# Nanobody mutants against a putative Zn ribbon protein

The target was a putative nucleic acid-binding Zn ribbon protein from Desulfobacterales, possibly just one domain of it.

Target sequence: MSRPRYRNEQFSHISDVLSALVGQLRRESHSDLSRIQQIWQSILDPVLAENSRPAALKNDVLLVHVASSTVTQQMRFLTPGVIEQINRVMGEGRIRRIHYKIGTVSSSADS

Starting nanobody, numbered sequentially along the chain: DVQLQASGGGSVQAGGSLRLSCVASQNTSEFYSVGWYRQVPGSQRERVALIIDSSTIYAGSVEGRFTISRDNAKNSIYLQMNNLKPEDSAVYYCRAQYRGFYWGQGTQVTVSS

The two are predicted to dock like this:
Amino acid sequence: MSRPRYRNEQFSHISDVLSALVGQLRRESHSDLSRIQQIWQSILDPVLAENSRPAALKNDVLLVHVASSTVTQQMRFLTPGVIEQINRVMGEGRIRRIHYKIGTVSSSADS
Amino acid sequence: DVQLQASGGGSVQAGGSLRLSCVASQNTSEFYSVGWYRQVPGSQRERVALIIDSSTIYAGSVEGRFTISRDNAKNSIYLQMNNLKPEDSAVYYCRAQYRGFYWGQGTQVTVSS
């Protein structure tokens, strides 16, 4: 891989590889969130979909903004099935948990 | 706009079969998702079957009995319904996702005991 007398080149090369990997992981996370937002719109009843929105994806935890605590309660009953359906499209184990938080539900998803 | 025309409904005895068809005005290969929904008067529409990308999802009450398919050469989406039960009686709607969501007109399915 590298020789001892080229340590600066080795560190620069490793740093470049790490930077590229981080950039790719960020792009894949944003792409996955977009896909999950479309799946969300496809699998939920329209009323629930209008009052909820996947807002972030950190590793295997999906943050979903909801319009009210009533929506949170409804979504909690559905959560195991929703995770299963998302994972059927995204790949097994992609999402393990959904956190719900009251927040902005406006969407620029599919229009 | 996407236009969808659903057909194939009718009356059938319990245990029977029906095949619903939905013809689209655009090539169905362009749709992100296609699905069948059903509605009993006074209730919300419920999802019956859905194709997203290359994956298929069914409601638990119809899994093993219903099969959704897509024939892009005919711009058509189908729902094969086998072993029909009285609780399957409803108006069935097809839906397509292409930037937005588009619904077909309903087709009535009535299953007699």

All structures and binding changes here were computed from modelled interfaces, and none were measured.

## The binder's CDR2 and CDR3

The first mutant combined S55G in CDR2 with R95I in CDR3, and was expected to weaken the complex with the target. It removed a small hydroxyl side chain and swapped a long cation for a branched hydrocarbon. Neither it nor the starting design could be placed reliably on the target, so no contacts explained the drop. The start remained the running best.

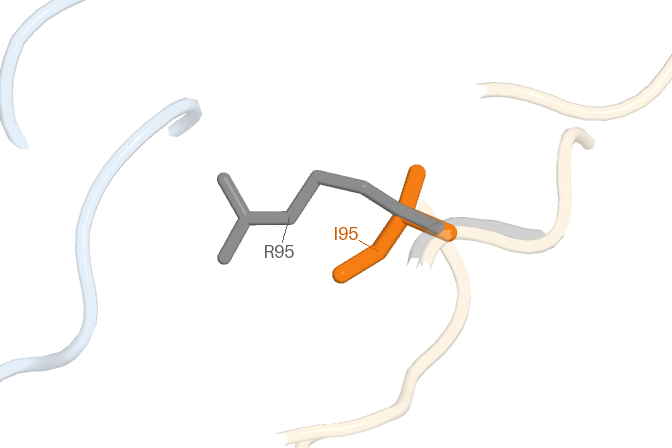
R95I, with the old binder superimposed on the new pose and no target residue near enough to show; close-ups use gray for old side chains, orange for new ones and blue for the target. The close-ups each come from a single predicted structure, whose polar contacts are dashed; some don't hold up in repeat predictions, and the text doesn't count them.

For Y98H with F101N, predicted affinity declined from the running best. Two large CDR3 aromatics became smaller and more polar. That may have cost burial, but the binding mode was uncertain before and after.

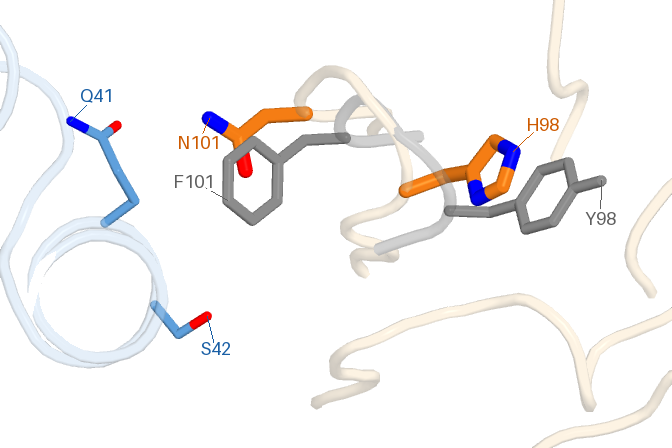
F101N and Y98H with target Gln41 and Ser42.

I57T plus G100Y, computed against the running best, came out negative for binding. CDR2 lost hydrophobic bulk while CDR3 gained a ring in place of a flexible glycine. With no dependable placement, neither could be blamed individually.

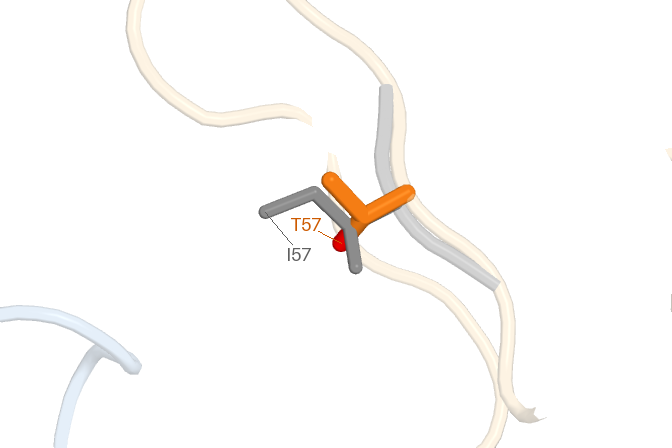
I57T, with the old binder overlaid on the new pose and no target residue in range.

With I52V alone, the modelled interaction was undermined. Valine kept the branching of this CDR2 isoleucine but was one carbon shorter. The extra reach may have mattered, although no trustworthy contacts showed it.

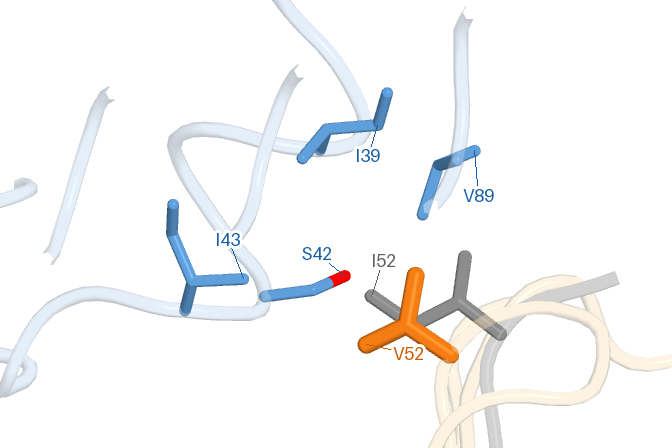
I52V with target Ile39, Ser42, Ile43 and Val89.

Introducing L50M and I52M into CDR2 decreased predicted affinity. Both positions stayed hydrophobic, trading branched side chains for more flexible ones, and the binder still had no settled position on the target.

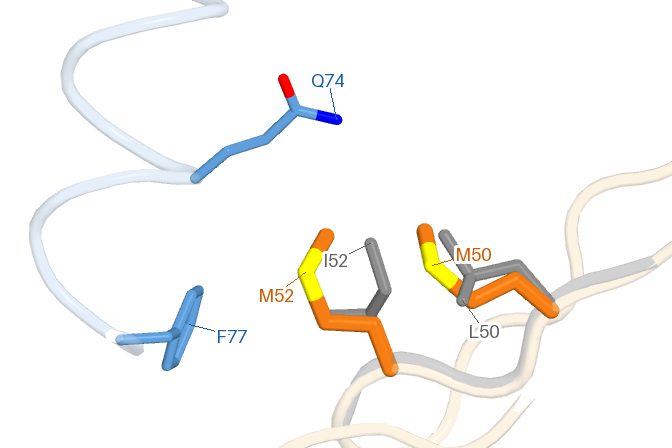
I52M and L50M with target Gln74 and Phe77, the old binder superimposed on the new pose.

Y98T with G100N was expected to weaken the complex. These mutations put two small polar side chains into CDR3, but the pose was too uncertain to assign a hydrogen bond partner to either.

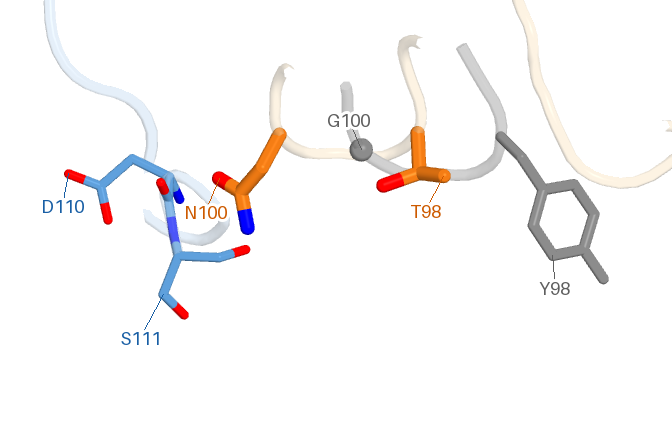
G100N and Y98T with target Asp110 and Ser111.

For S55W, predicted affinity fell below that of the running best. Tryptophan offered CDR2 far more surface to bury than serine, yet the added bulk produced no convincing interface.

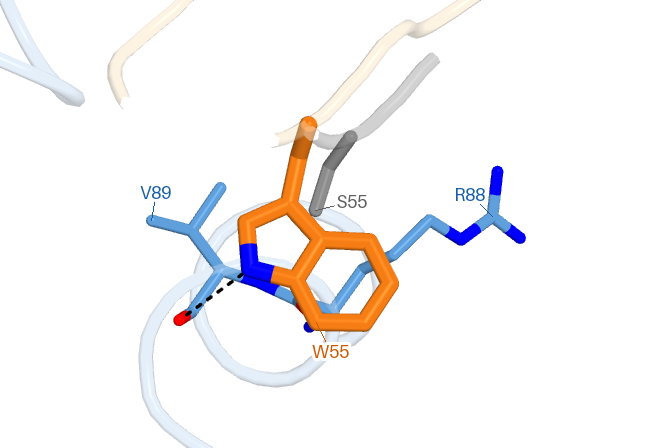
S55W with target Arg88 and Val89.

F101G, computed against the running best, was negative for binding. It deleted a CDR3 ring and probably loosened the backbone. The placement remained unresolved, leaving the cause unclear.

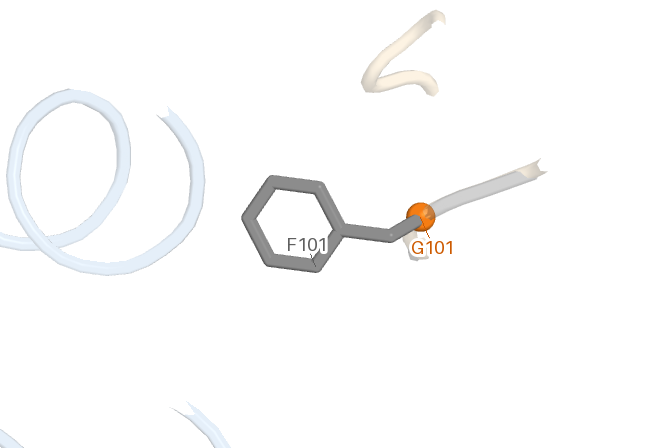
F101G, with the old binder overlaid on the new pose and no target residue close by.

With R95S and F101S, the modelled interaction was undermined. CDR3 gave up both a charge and a ring for short hydroxyl side chains, and no reliable contacts appeared in return.

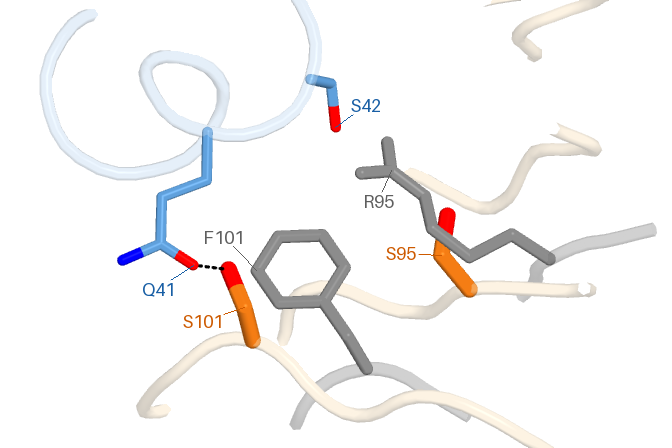
F101S and R95S with target Gln41 and Ser42.

Introducing G100L decreased predicted affinity. Like the tyrosine and asparagine tried there, leucine would restrict backbone shapes open to glycine. The loop may have needed that freedom, though no credible pose supported the idea.

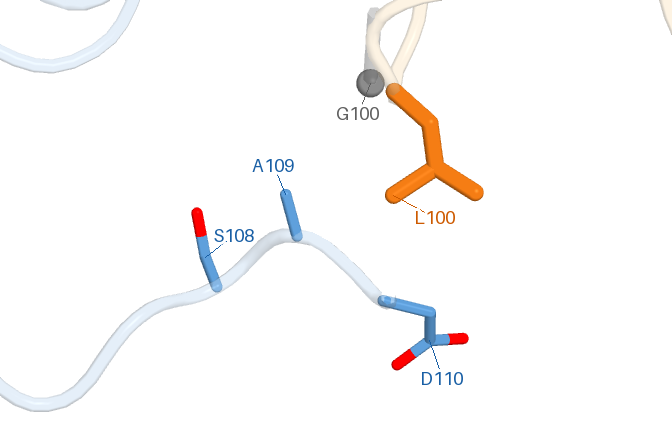
G100L with target Ser108, Ala109 and Asp110, the old binder superimposed on the new pose.

## CDR1 and CDR3 side chains

Y32T together with G100L was expected to weaken the complex. The CDR1 mutation kept a hydroxyl and dropped the ring, and the binding mode stayed undefined. Since G100L had already lost alone, this said little about threonine.

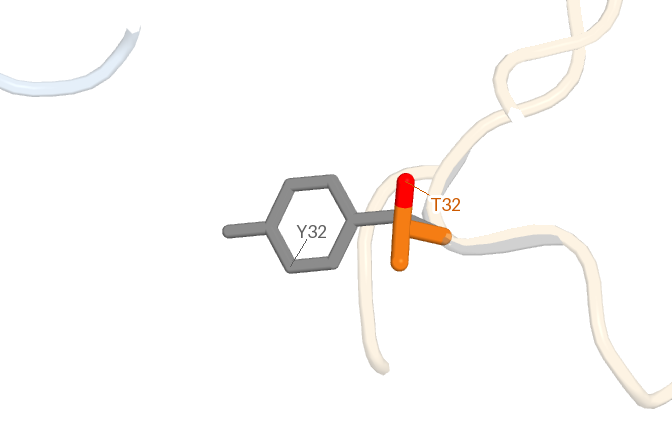
Y32T, with the old binder overlaid on the new pose and no target residue in range.

For G100L with F101S, predicted affinity again declined. Shifting hydrophobic bulk one place along CDR3 yielded no dependable interface, and the starting sequence was still the running best.

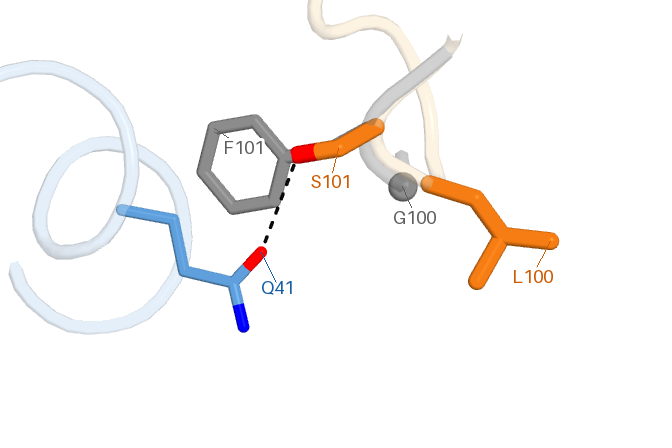
F101S and G100L with target Gln41, the old binder superimposed on the new pose.

Y32F, computed against the running best, was positive for binding and was carried forward. Removing one CDR1 hydroxyl gave the first credible pose, with Phe32 lying against the target's helical residues Arg35, Gln38 and Ile39. The ring probably suited Ile39 and the hydrocarbon stems of the other two, whereas tyrosine's hydroxyl may have been crowded or buried without a partner.

The rest of the interface could now be read too. In CDR2, Asp53 formed a salt bridge with target Arg35, Leu50 rested on target Ser42, and Ile52 met target Ile39 and Val89. In CDR3, Arg95 and Gln97 both hydrogen bonded to target Ser42.

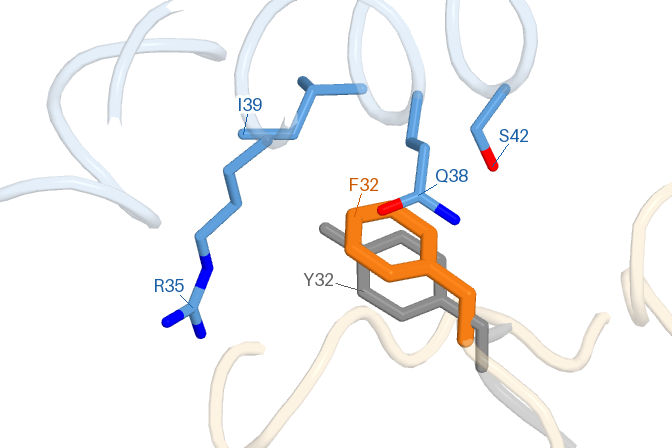
Y32F with target Arg35, Gln38, Ile39 and Ser42.

## Around target Arg35, Ile39 and Val89

With F32N and D53Q, the modelled interaction was severely undermined, and the defined pose disappeared. Asparagine was too small and polar to be a likely substitute for the ring against target Arg35, Gln38 and Ile39. Glutamine lacked the charge that had paired Asp53 with target Arg35. Both mutations removed a contact with the same arginine, and either could have driven the loss.

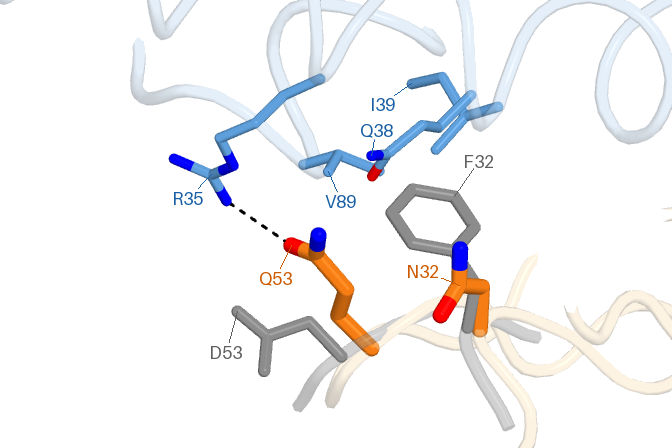
F32N and D53Q with target Arg35, Gln38, Ile39 and Val89.

Introducing L50F and I52L sharply decreased predicted affinity and left no reliable placement. Leu50 had sat against target Ser42, where a rigid ring might not fit. Ile52 had touched target Ile39 and Val89, and leucine moved its branch point outward. Both replacements were hydrophobic, which suggested that shape mattered at one or both positions.

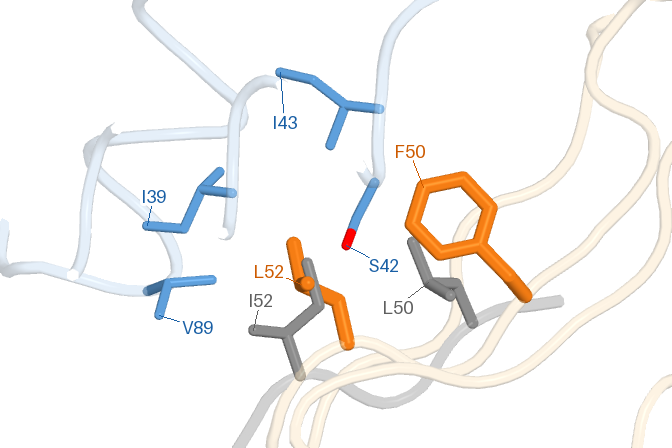
I52L and L50F with target Ile39, Ser42, Ile43 and Val89.

I52W with R95S was expected to weaken the complex greatly, and the model could no longer position the binder with confidence. Tryptophan may have overfilled the space beside target Ile39 and Val89, while serine probably could not reach the target Ser42 backbone as Arg95 had. The two effects were inseparable, but valine, methionine, leucine and tryptophan had now all appeared at position 52 in losing mutants. The Y32F design stayed the running best.

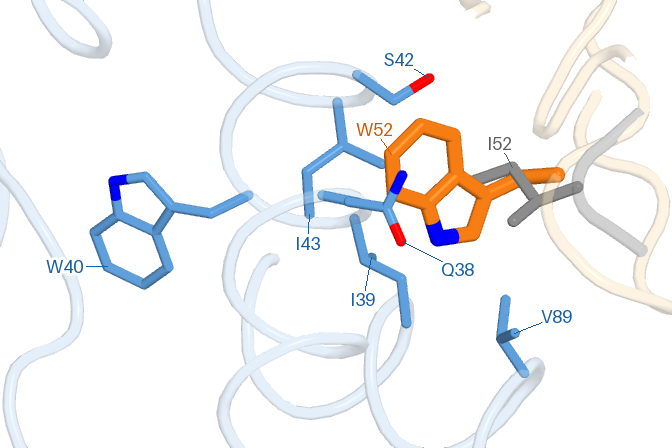
I52W, overlaid on the earlier design's pose, with target Gln38, Ile39, Trp40, Ser42, Ile43 and Val89.

## CDR3 at target Gln41 and Ser42

For Q97Y with F101N, predicted affinity improved over the running best, and both were kept. Gln97 had hydrogen bonded to target Ser42 and the backbone of target Gln38; Tyr97 instead leaned on target Gln41. Phe101 had covered target Gln41 and Ser42, whereas Asn101 only grazed Gln41. In effect, the aromatic contact with Gln41 moved to another CDR3 position.

Elsewhere, Leu50 gained contact with target Ile43 and Arg95 gained a hydrogen bond to the target Gln41 backbone, while Ser55 lost one to the target Arg88 backbone. The binder may have reseated slightly, giving up some hydrogen bonds for better packing. Neither mutation was tested alone, and F101N had earlier belonged to a losing pair, so the credit went to this combination.

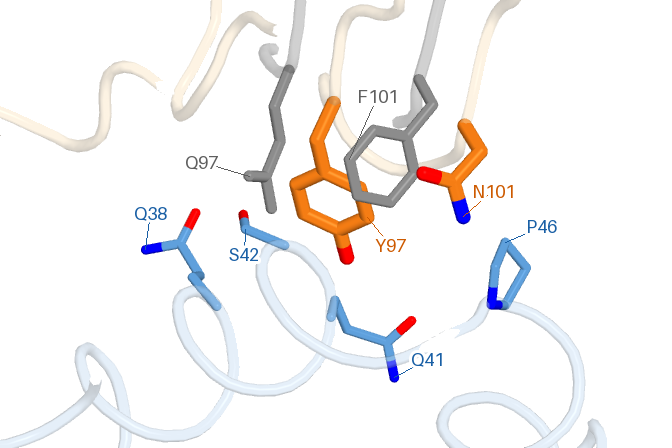
Q97Y and F101N with target Gln38, Gln41, Ser42 and Pro46.

## CDR2 at target Arg88 and Val89

V34L plus S55V, computed against the running best, was positive for binding, and both were carried forward. Ser55 had merely brushed target Arg88 and Val89, while Val55 nestled against both. A compact hydrophobe plausibly suited Val89 and the arginine's aliphatic stem. Glycine may have been too small and tryptophan too large, though those were tried before the binder had a defined pose.

Framework Arg47 also gained packing against target Ile43. Position 34 in CDR1 made no persistent target contact as either valine or leucine. Val55 was therefore the more visible explanation, but an indirect effect of Leu34 could not be excluded.

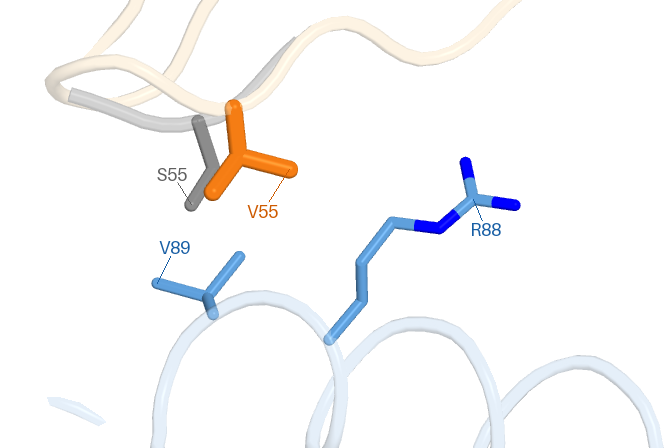
S55V with target Arg88 and Val89.

## Positions 32 and 95 along the target helix

With F32E and R95T, the modelled interaction was badly undermined and the pose became unreliable, so both were discarded. Glutamate might in principle have paired with target Arg35, but it replaced the ring covering Arg35, Gln38 and Ile39 and would have put a charge beside a hydrophobic residue. Threonine was probably too short to preserve Arg95's hydrogen bonds to the target Gln41 and Ser42 backbone. Their separate costs remained unknown.

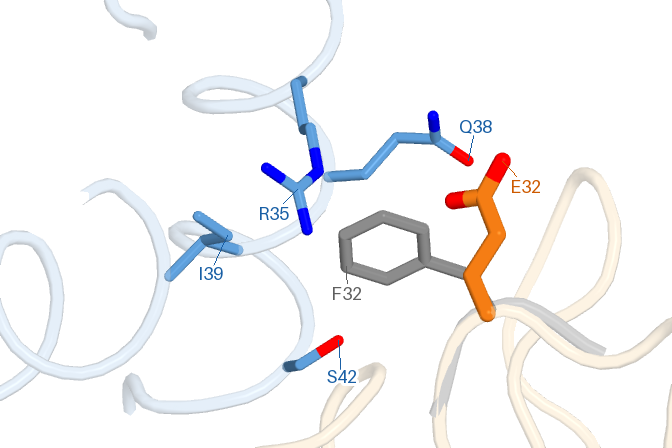
F32E, overlaid on the earlier design's pose, with target Arg35, Gln38, Ile39 and Ser42.

## The resulting interface

The best design overall carried Y32F, V34L, S55V, Q97Y and F101N. It was predicted to bind far better than the start, although confidence in its interface was only moderate.

Final nanobody: DVQLQASGGGSVQAGGSLRLSCVASQNTSEFFSLGWYRQVPGSQRERVALIIDSVTIYAGSVEGRFTISRDNAKNSIYLQMNNLKPEDSAVYYCRAYYRGNYWGQGTQVTVSS

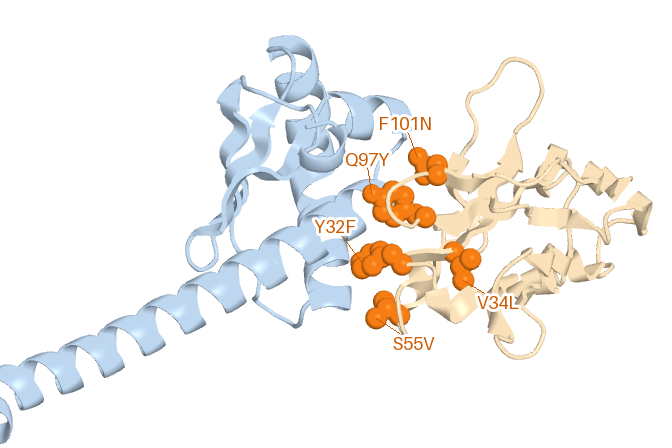
The whole final complex, with the target in pale blue, the binder in pale orange and side chains differing from the start as orange spheres.

The predictions favored close-fitting hydrophobes on the target's helical surface. Phe32 against target Arg35, Gln38 and Ile39 had the clearest support, being the only gain from a single mutation. CDR2 supplied an aliphatic patch: Leu50 on target Ser42 and Ile43, Ile52 on Ile39 and Val89, Val55 on Arg88 and Val89, and Ile57 on Gln85. In CDR3, the favored pairing was a small polar Asn101 with aromatic Tyr97, which ended up against target Gln38 and Gln41.

The modelled polar contacts called for a negative charge at binder position 53, facing target Arg35, and a long donor at 95, reaching the target Gln41 and Ser42 backbone. Binder Ser33 hydrogen bonded to target Ser42, the Thr56 backbone to target Arg88, and framework Arg47 to target Gln85 and the Ile43 backbone. Positions 33, 47 and 56 were never varied, so their importance was untested.

The predictions argued against polar or charged groups at binder position 32, reshaping Leu50 or Ile52, neutralizing Asp53, shortening Arg95 and replacing Gly100. Most of those warnings rested on paired mutations or uncertain poses. Overall, they favored hydrophobic side chains sized to the surface around target Ile39, Ile43 and Val89, with the surrounding salt bridge and Arg95's backbone hydrogen bonds preserved.